User: A helix-borne phenylalanine marks this site on the SiaC family regulatory phosphoprotein from Marinoscillum sp. How does the starting minibinder meet it?

Target: MTTFTTSAPVTPTSAPAEKLILRYVADADMIAAKGRSTGLEVLPAYSQLIEKASKHFEHSNKLNCYFHFSVINASTTKLLFNLFSMLTKETRKGNQVTIYWVVEQDDEDLIDVGLDFKNALNLDFRITIK

Starting binder: NEEETEESILARAARYMAGEGENVEEIVVDSSDDDNDEDVIAWILRQLAEDDEEDDEERRRRKRFLRRFLLWILFFFRR

Reply: The binder's third helix rests against that residue, target Phe81. Its first helix lies across the target's sheet, and a short binder strand pairs with target Leu22 and Tyr24. All structures are modelled, and each effect on binding reflects a computed assessment of the interface rather than a measurement.

User: What does Phe76Ile do in the binder's tail?

Reply: Predicted binding is about the same, so the start remains the running best. Phenylalanine only grazes target Asp109, and isoleucine finds no lasting partner.

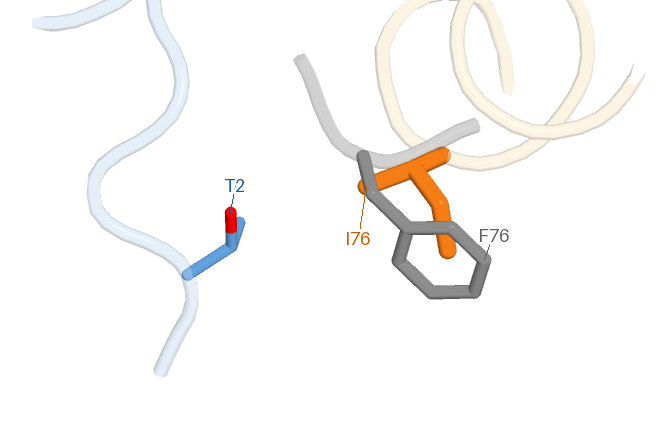
Phe76Ile near target Thr2, with the old side chain gray, the new one orange and the target blue. These views use one predicted model apiece and draw its polar contacts as dashes; only those that persist from model to model count as bonds in the text.

User: And Ile27Met, in the strand?

Reply: This variant is superior by the score and becomes the running best. Methionine keeps the backbone hydrogen bond to target Leu22 and the packing on Leu22, Ala45 and Gln48, but loses Leu49. Binder Val28 now meets target Lys19, while binder Val29 trades packing on target Leu20 and Leu22 for a backbone bond to Leu20 and contact with Glu41. A flexible, unbranched side chain may let the strands pair further.

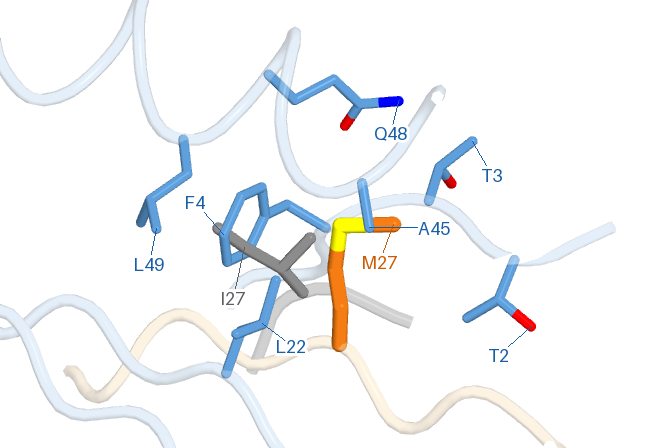
Ile27Met among target Leu22, Ala45, Gln48 and Leu49.

User: How does Val24Pro + Glu26Asp + Arg68Glu fare?

Reply: It is predicted to bind worse and is dropped. Proline loses valine's packing on target Arg23 and Val25, although aspartate preserves the salt bridge to Arg23. In the third helix, Glu68 replaces a salt bridge to target Asp116 with neighboring negative charges. Either loss could matter.

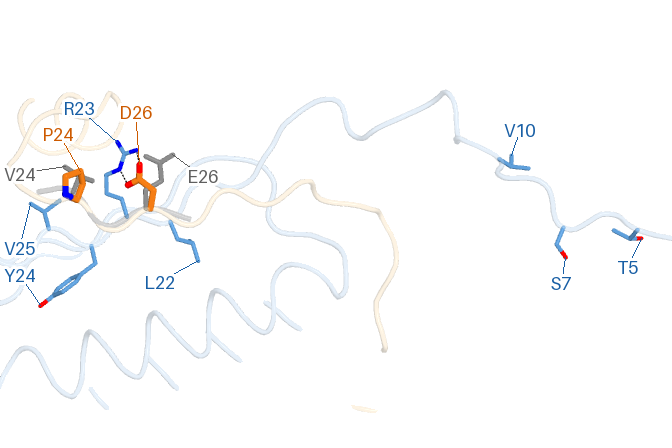
Glu26Asp and Val24Pro beside target Arg23, Tyr24 and Val25.

User: What about Glu3Arg?

Reply: Expected affinity holds level, and the change is not kept. Neither side chain engages the target from this N-terminal loop.

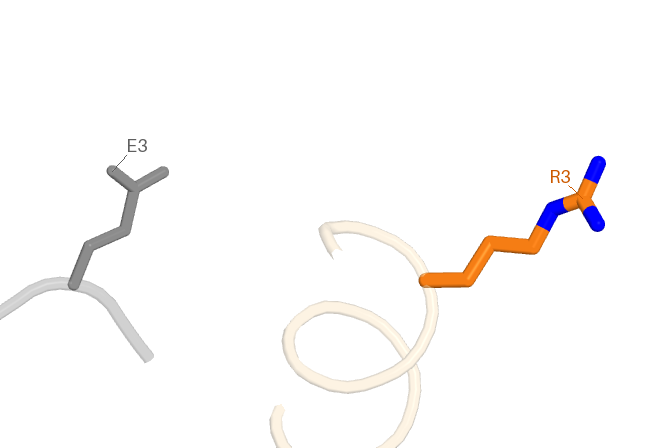
Glu3Arg, with the old binder overlaid on the new pose and no target residue nearby.

User: And Phe76Leu?

Reply: It roughly ties by the score, so phenylalanine stays. Neither residue holds a stable target contact in this comparison.

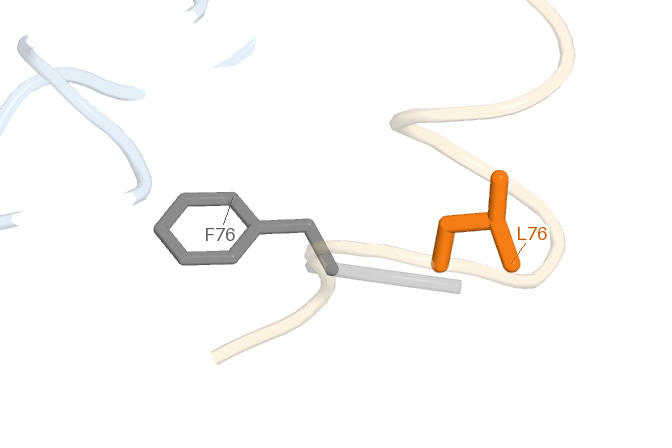
Phe76Leu in overlay, with no target residue close enough to draw.

User: What happens with Asn1Asp + Met27Phe + Phe69Met?

Reply: The combination is expected to reduce affinity and is set aside. Phe27 retains the strand's backbone bond but loses target Ala45, perhaps because a rigid ring fits less readily. Met69, in the third helix, keeps target Thr77 and Lys78 but loses Ala74. Position 1 has no lasting contact either way, and the individual effects are not separated.

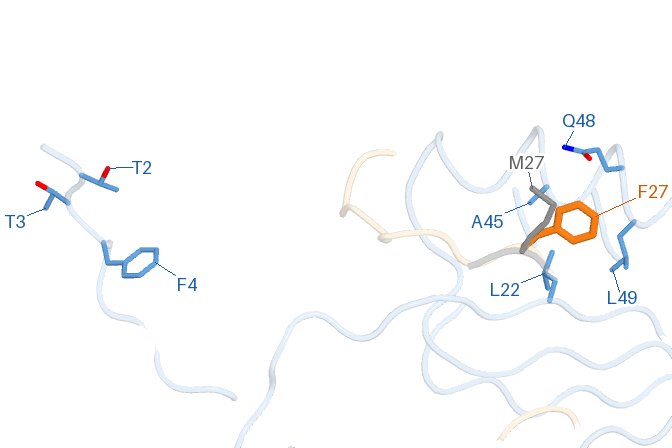
Met27Phe with target Leu22, Ala45, Gln48 and Leu49.

User: And Glu25Phe + Phe65Glu + Phe77Leu?

Reply: This variant is inferior by the score, so the running best stands. Phe25 still pairs with target Tyr24 but cannot form glutamate's salt bridge to Lys52. Glu65 gives up the ring's packing on target Phe81, Asp116 and Phe117, and a charge probably suits that partly aromatic patch poorly. In the tail, Leu77 keeps target Ala74 but loses Asn73.

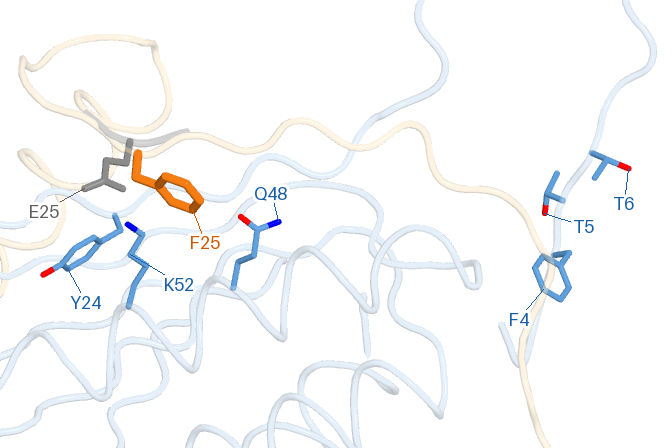
Glu25Phe beside target Tyr24, Gln48 and Lys52.

User: What does Ser31Lys do in the loop after the strand?

Reply: It is predicted to bind worse, so serine stays. Serine packs against target Arg36 and hydrogen bonds to its backbone, whereas lysine merely brushes Glu41. The binder also loses Val29's backbone bond to target Leu20 and Asp30's salt bridge to target Lys19, suggesting that the small polar residue helps seat the adjoining strand.

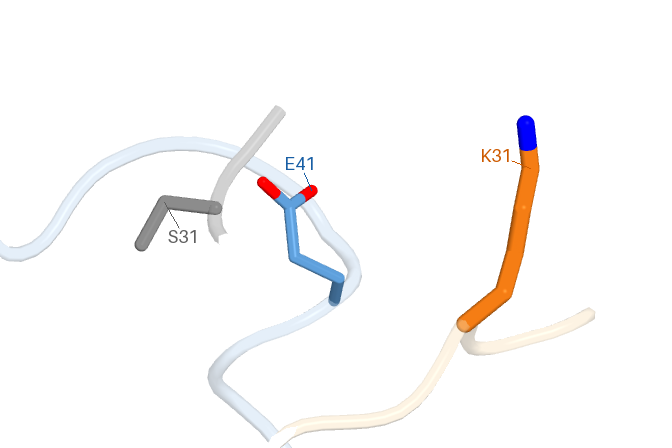
Ser31Lys in overlay near target Glu41.

User: How about Asp30Glu + Asp35Asn + Glu50Lys?

Reply: Together these loop changes are expected to enhance affinity, and all carry forward. Glu30 keeps the salt bridge to target Lys19 and adds packing there. Asn35 surrenders aspartate's hydrogen bonds to target Asn73, Ala74 and Ser75, but binder Asn36 gains a bond to target Ser75 and contact with Leu40. Position 50 has no steady partner. With such mixed exchanges, the contacts do not clearly explain the gain.

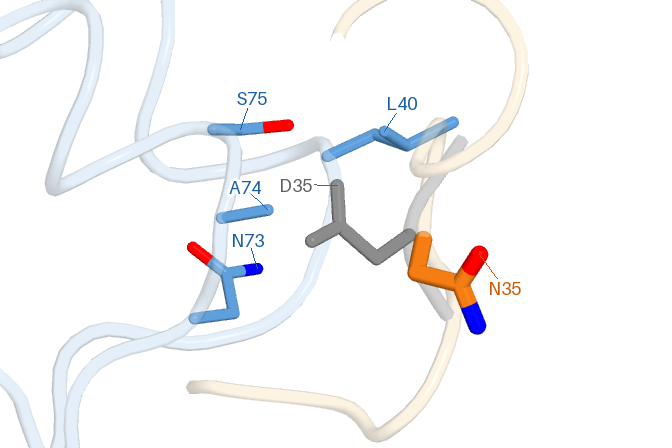
Asp35Asn near target Leu40, Asn73, Ala74 and Ser75.

User: And Leu10Phe + Glu26Asp + Phe69Ala?

Reply: This variant is predicted to bind far worse and is discarded. Phe10, in the first helix, adds target Val102 and Thr128 to leucine's contacts with Tyr66 and Tyr100. Asp26 keeps its salt bridge to target Arg23 but stops packing there. Ala69 loses target Ala74, Thr77 and Lys78 altogether. Removing that ring is a plausible cause, though it is not isolated.

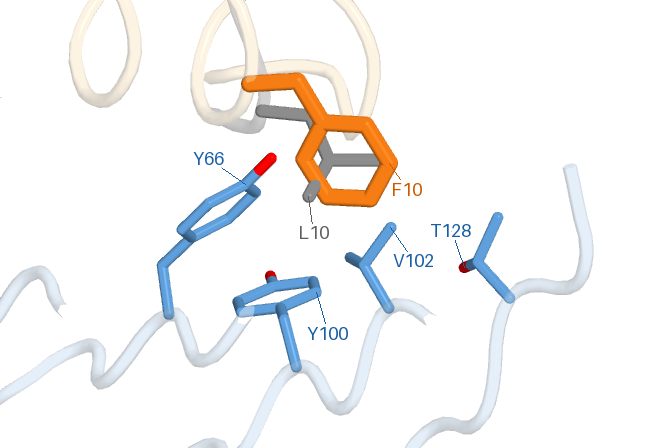
Leu10Phe with target Tyr66, Tyr100, Val102 and Thr128.

User: What about Met17Ala + Asp34Glu + Leu66Phe?

Reply: It is predicted to bind better and becomes the running best. Phe66 reaches target Phe81 from the third helix, where leucine has no lasting contact. Glu34 behaves like aspartate, bonding through its backbone to target Gly39 while near the like-charged Glu41. Ala17, in the first helix, keeps target Lys34 but loses Ile21, Arg23, Ala32 and Ala33. The new aromatic contact may contribute, but credit belongs to the set.

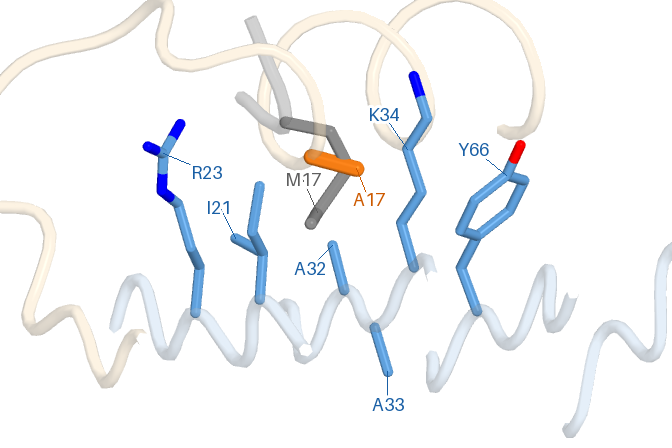
Met17Ala facing target Ile21, Arg23, Ala32 and Lys34.

User: And Arg12Lys, in the first helix?

Reply: Predicted affinity is essentially unchanged, so arginine remains. Lysine settles against target Met30, while arginine only skims Ala28 and Met30.

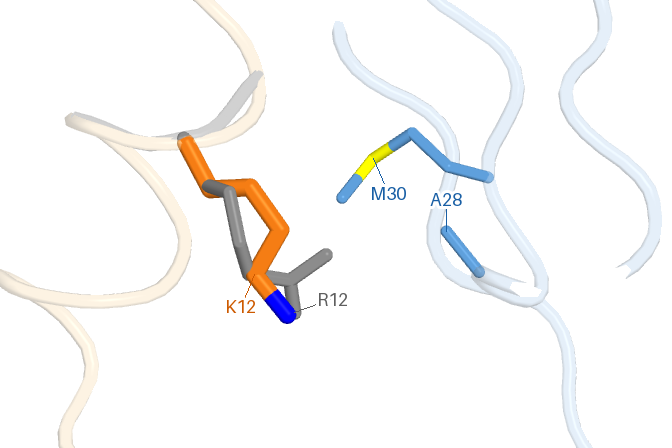
Arg12Lys beside target Ala28 and Met30.

User: How does Ala17Met + Asn23Gly + Glu34Asp compare?

Reply: By the score it is inferior, and it is not kept. Methionine recovers its broad contact with the target's sheet, but Gly23 loses asparagine's hydrogen bond to target Asp27, and Asp34 loses packing on target Leu40. Glycine may also loosen the loop before the strand.

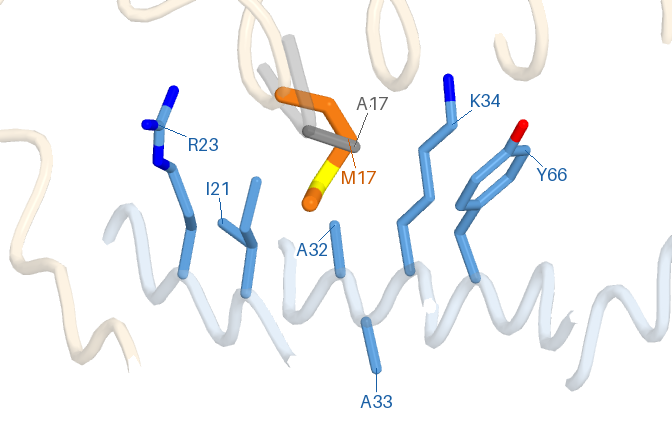
Ala17Met facing target Ile21, Arg23, Lys34 and Tyr66.

User: What does Trp72Phe do in the third helix?

Reply: The variant is comparable by the score, and tryptophan stays. Contact shifts from target Val113 to Asp112, so either ring appears tolerated.

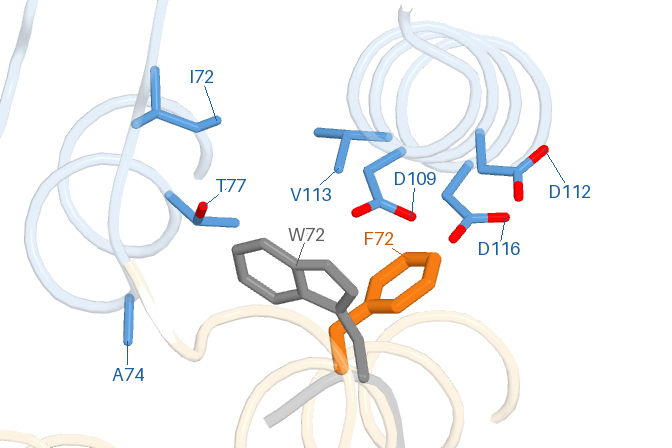
Trp72Phe near target Asp109, Asp112 and Val113.

User: And Met27Glu + Arg62Glu + Phe66Tyr?

Reply: These changes are expected to reduce affinity sharply and are dropped. In the running best, Met27 lies against target Leu22, Ala45, Gln48 and Leu49, while binder Arg62 and Phe66 touch target Phe81. The variant cannot be placed reliably, so its contacts are unknown. Putting charge into the largely nonpolar patch around position 27 is one possible cost.

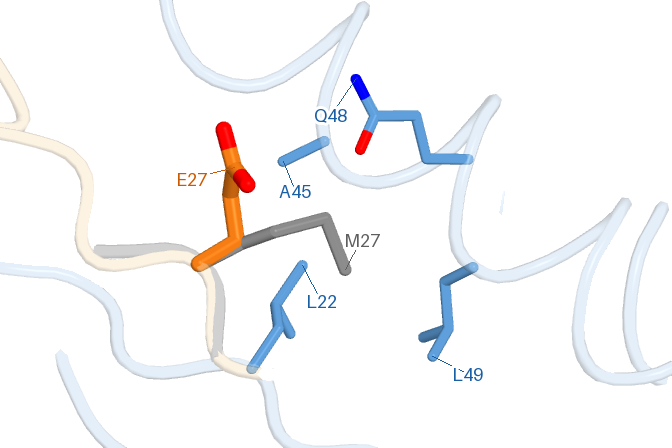
Met27Glu with target Leu22, Ala45, Gln48 and Leu49.

User: What about Glu4Asp?

Reply: No real shift in binding is predicted, and glutamate stays. Neither acid has a persistent target partner in the N-terminal loop.

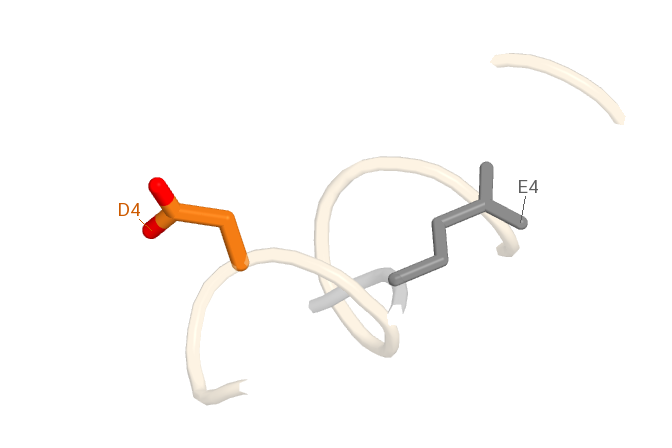
Glu4Asp in overlay, with no target residue nearby.

User: And Phe76Ile on the present running best?

Reply: The two are about level by the score, so phenylalanine remains. Here it touches target Phe4, while isoleucine only grazes Asp109, suggesting that the Phe4 contact adds little.

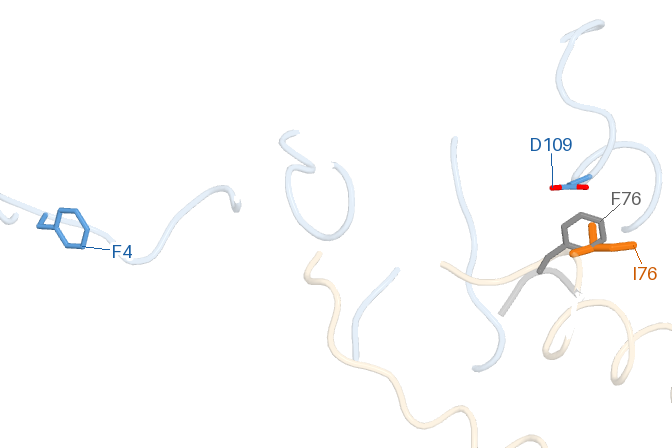
Phe76Ile with target Phe4 and Asp109.

User: Which design is best overall?

Reply: The one carrying Met17Ala + Ile27Met + Asp30Glu + Asp34Glu + Asp35Asn + Glu50Lys + Leu66Phe. It is predicted to bind far better than the start, with a confidently modelled interface.

Final binder: NEEETEESILARAARYAAGEGENVEEMVVESSDENNDEDVIAWILRQLAKDDEEDDEERRRRKRFFRRFLLWILFFFRR

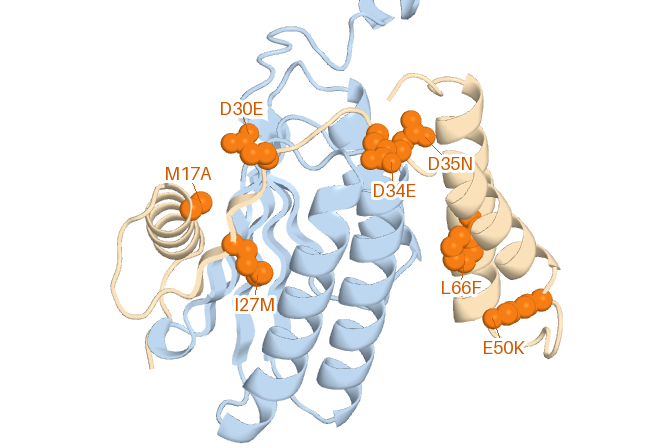
The final complex, with the target pale blue, the binder pale orange and side chains that differ from the start as orange spheres.

User: What does this target want from a binder?

Reply: The predictions favor a strand paired with target Leu20, Leu22 and Tyr24, with flexible, nonpolar methionine at binder position 27, the only gain traced to a single change. Acids at binder positions 25 and 26 complement target Lys52 and Arg23. In the flanking loops, they favor small, hydrogen-bonding Ser31 against target Arg36 and, less certainly, Asn23 against target Asp27.

On the third helix, the favored design places Phe65 and Phe66 against target Phe81, Phe69 against target Ala74 and Thr77, and Arg68 opposite target Asp116. The first helix covers the sheet with Ile9, Leu10, Ala13 and Tyr16. Binder positions 3, 4, 12, 72 and 76 tolerate the substitutions tried.

The predictions disfavor lysine at binder position 31. They also disfavor variants with glutamate at 27, 62, 65 or 68, a ring at 25 or 27, or no ring at 69, although those warnings rest on combined changes.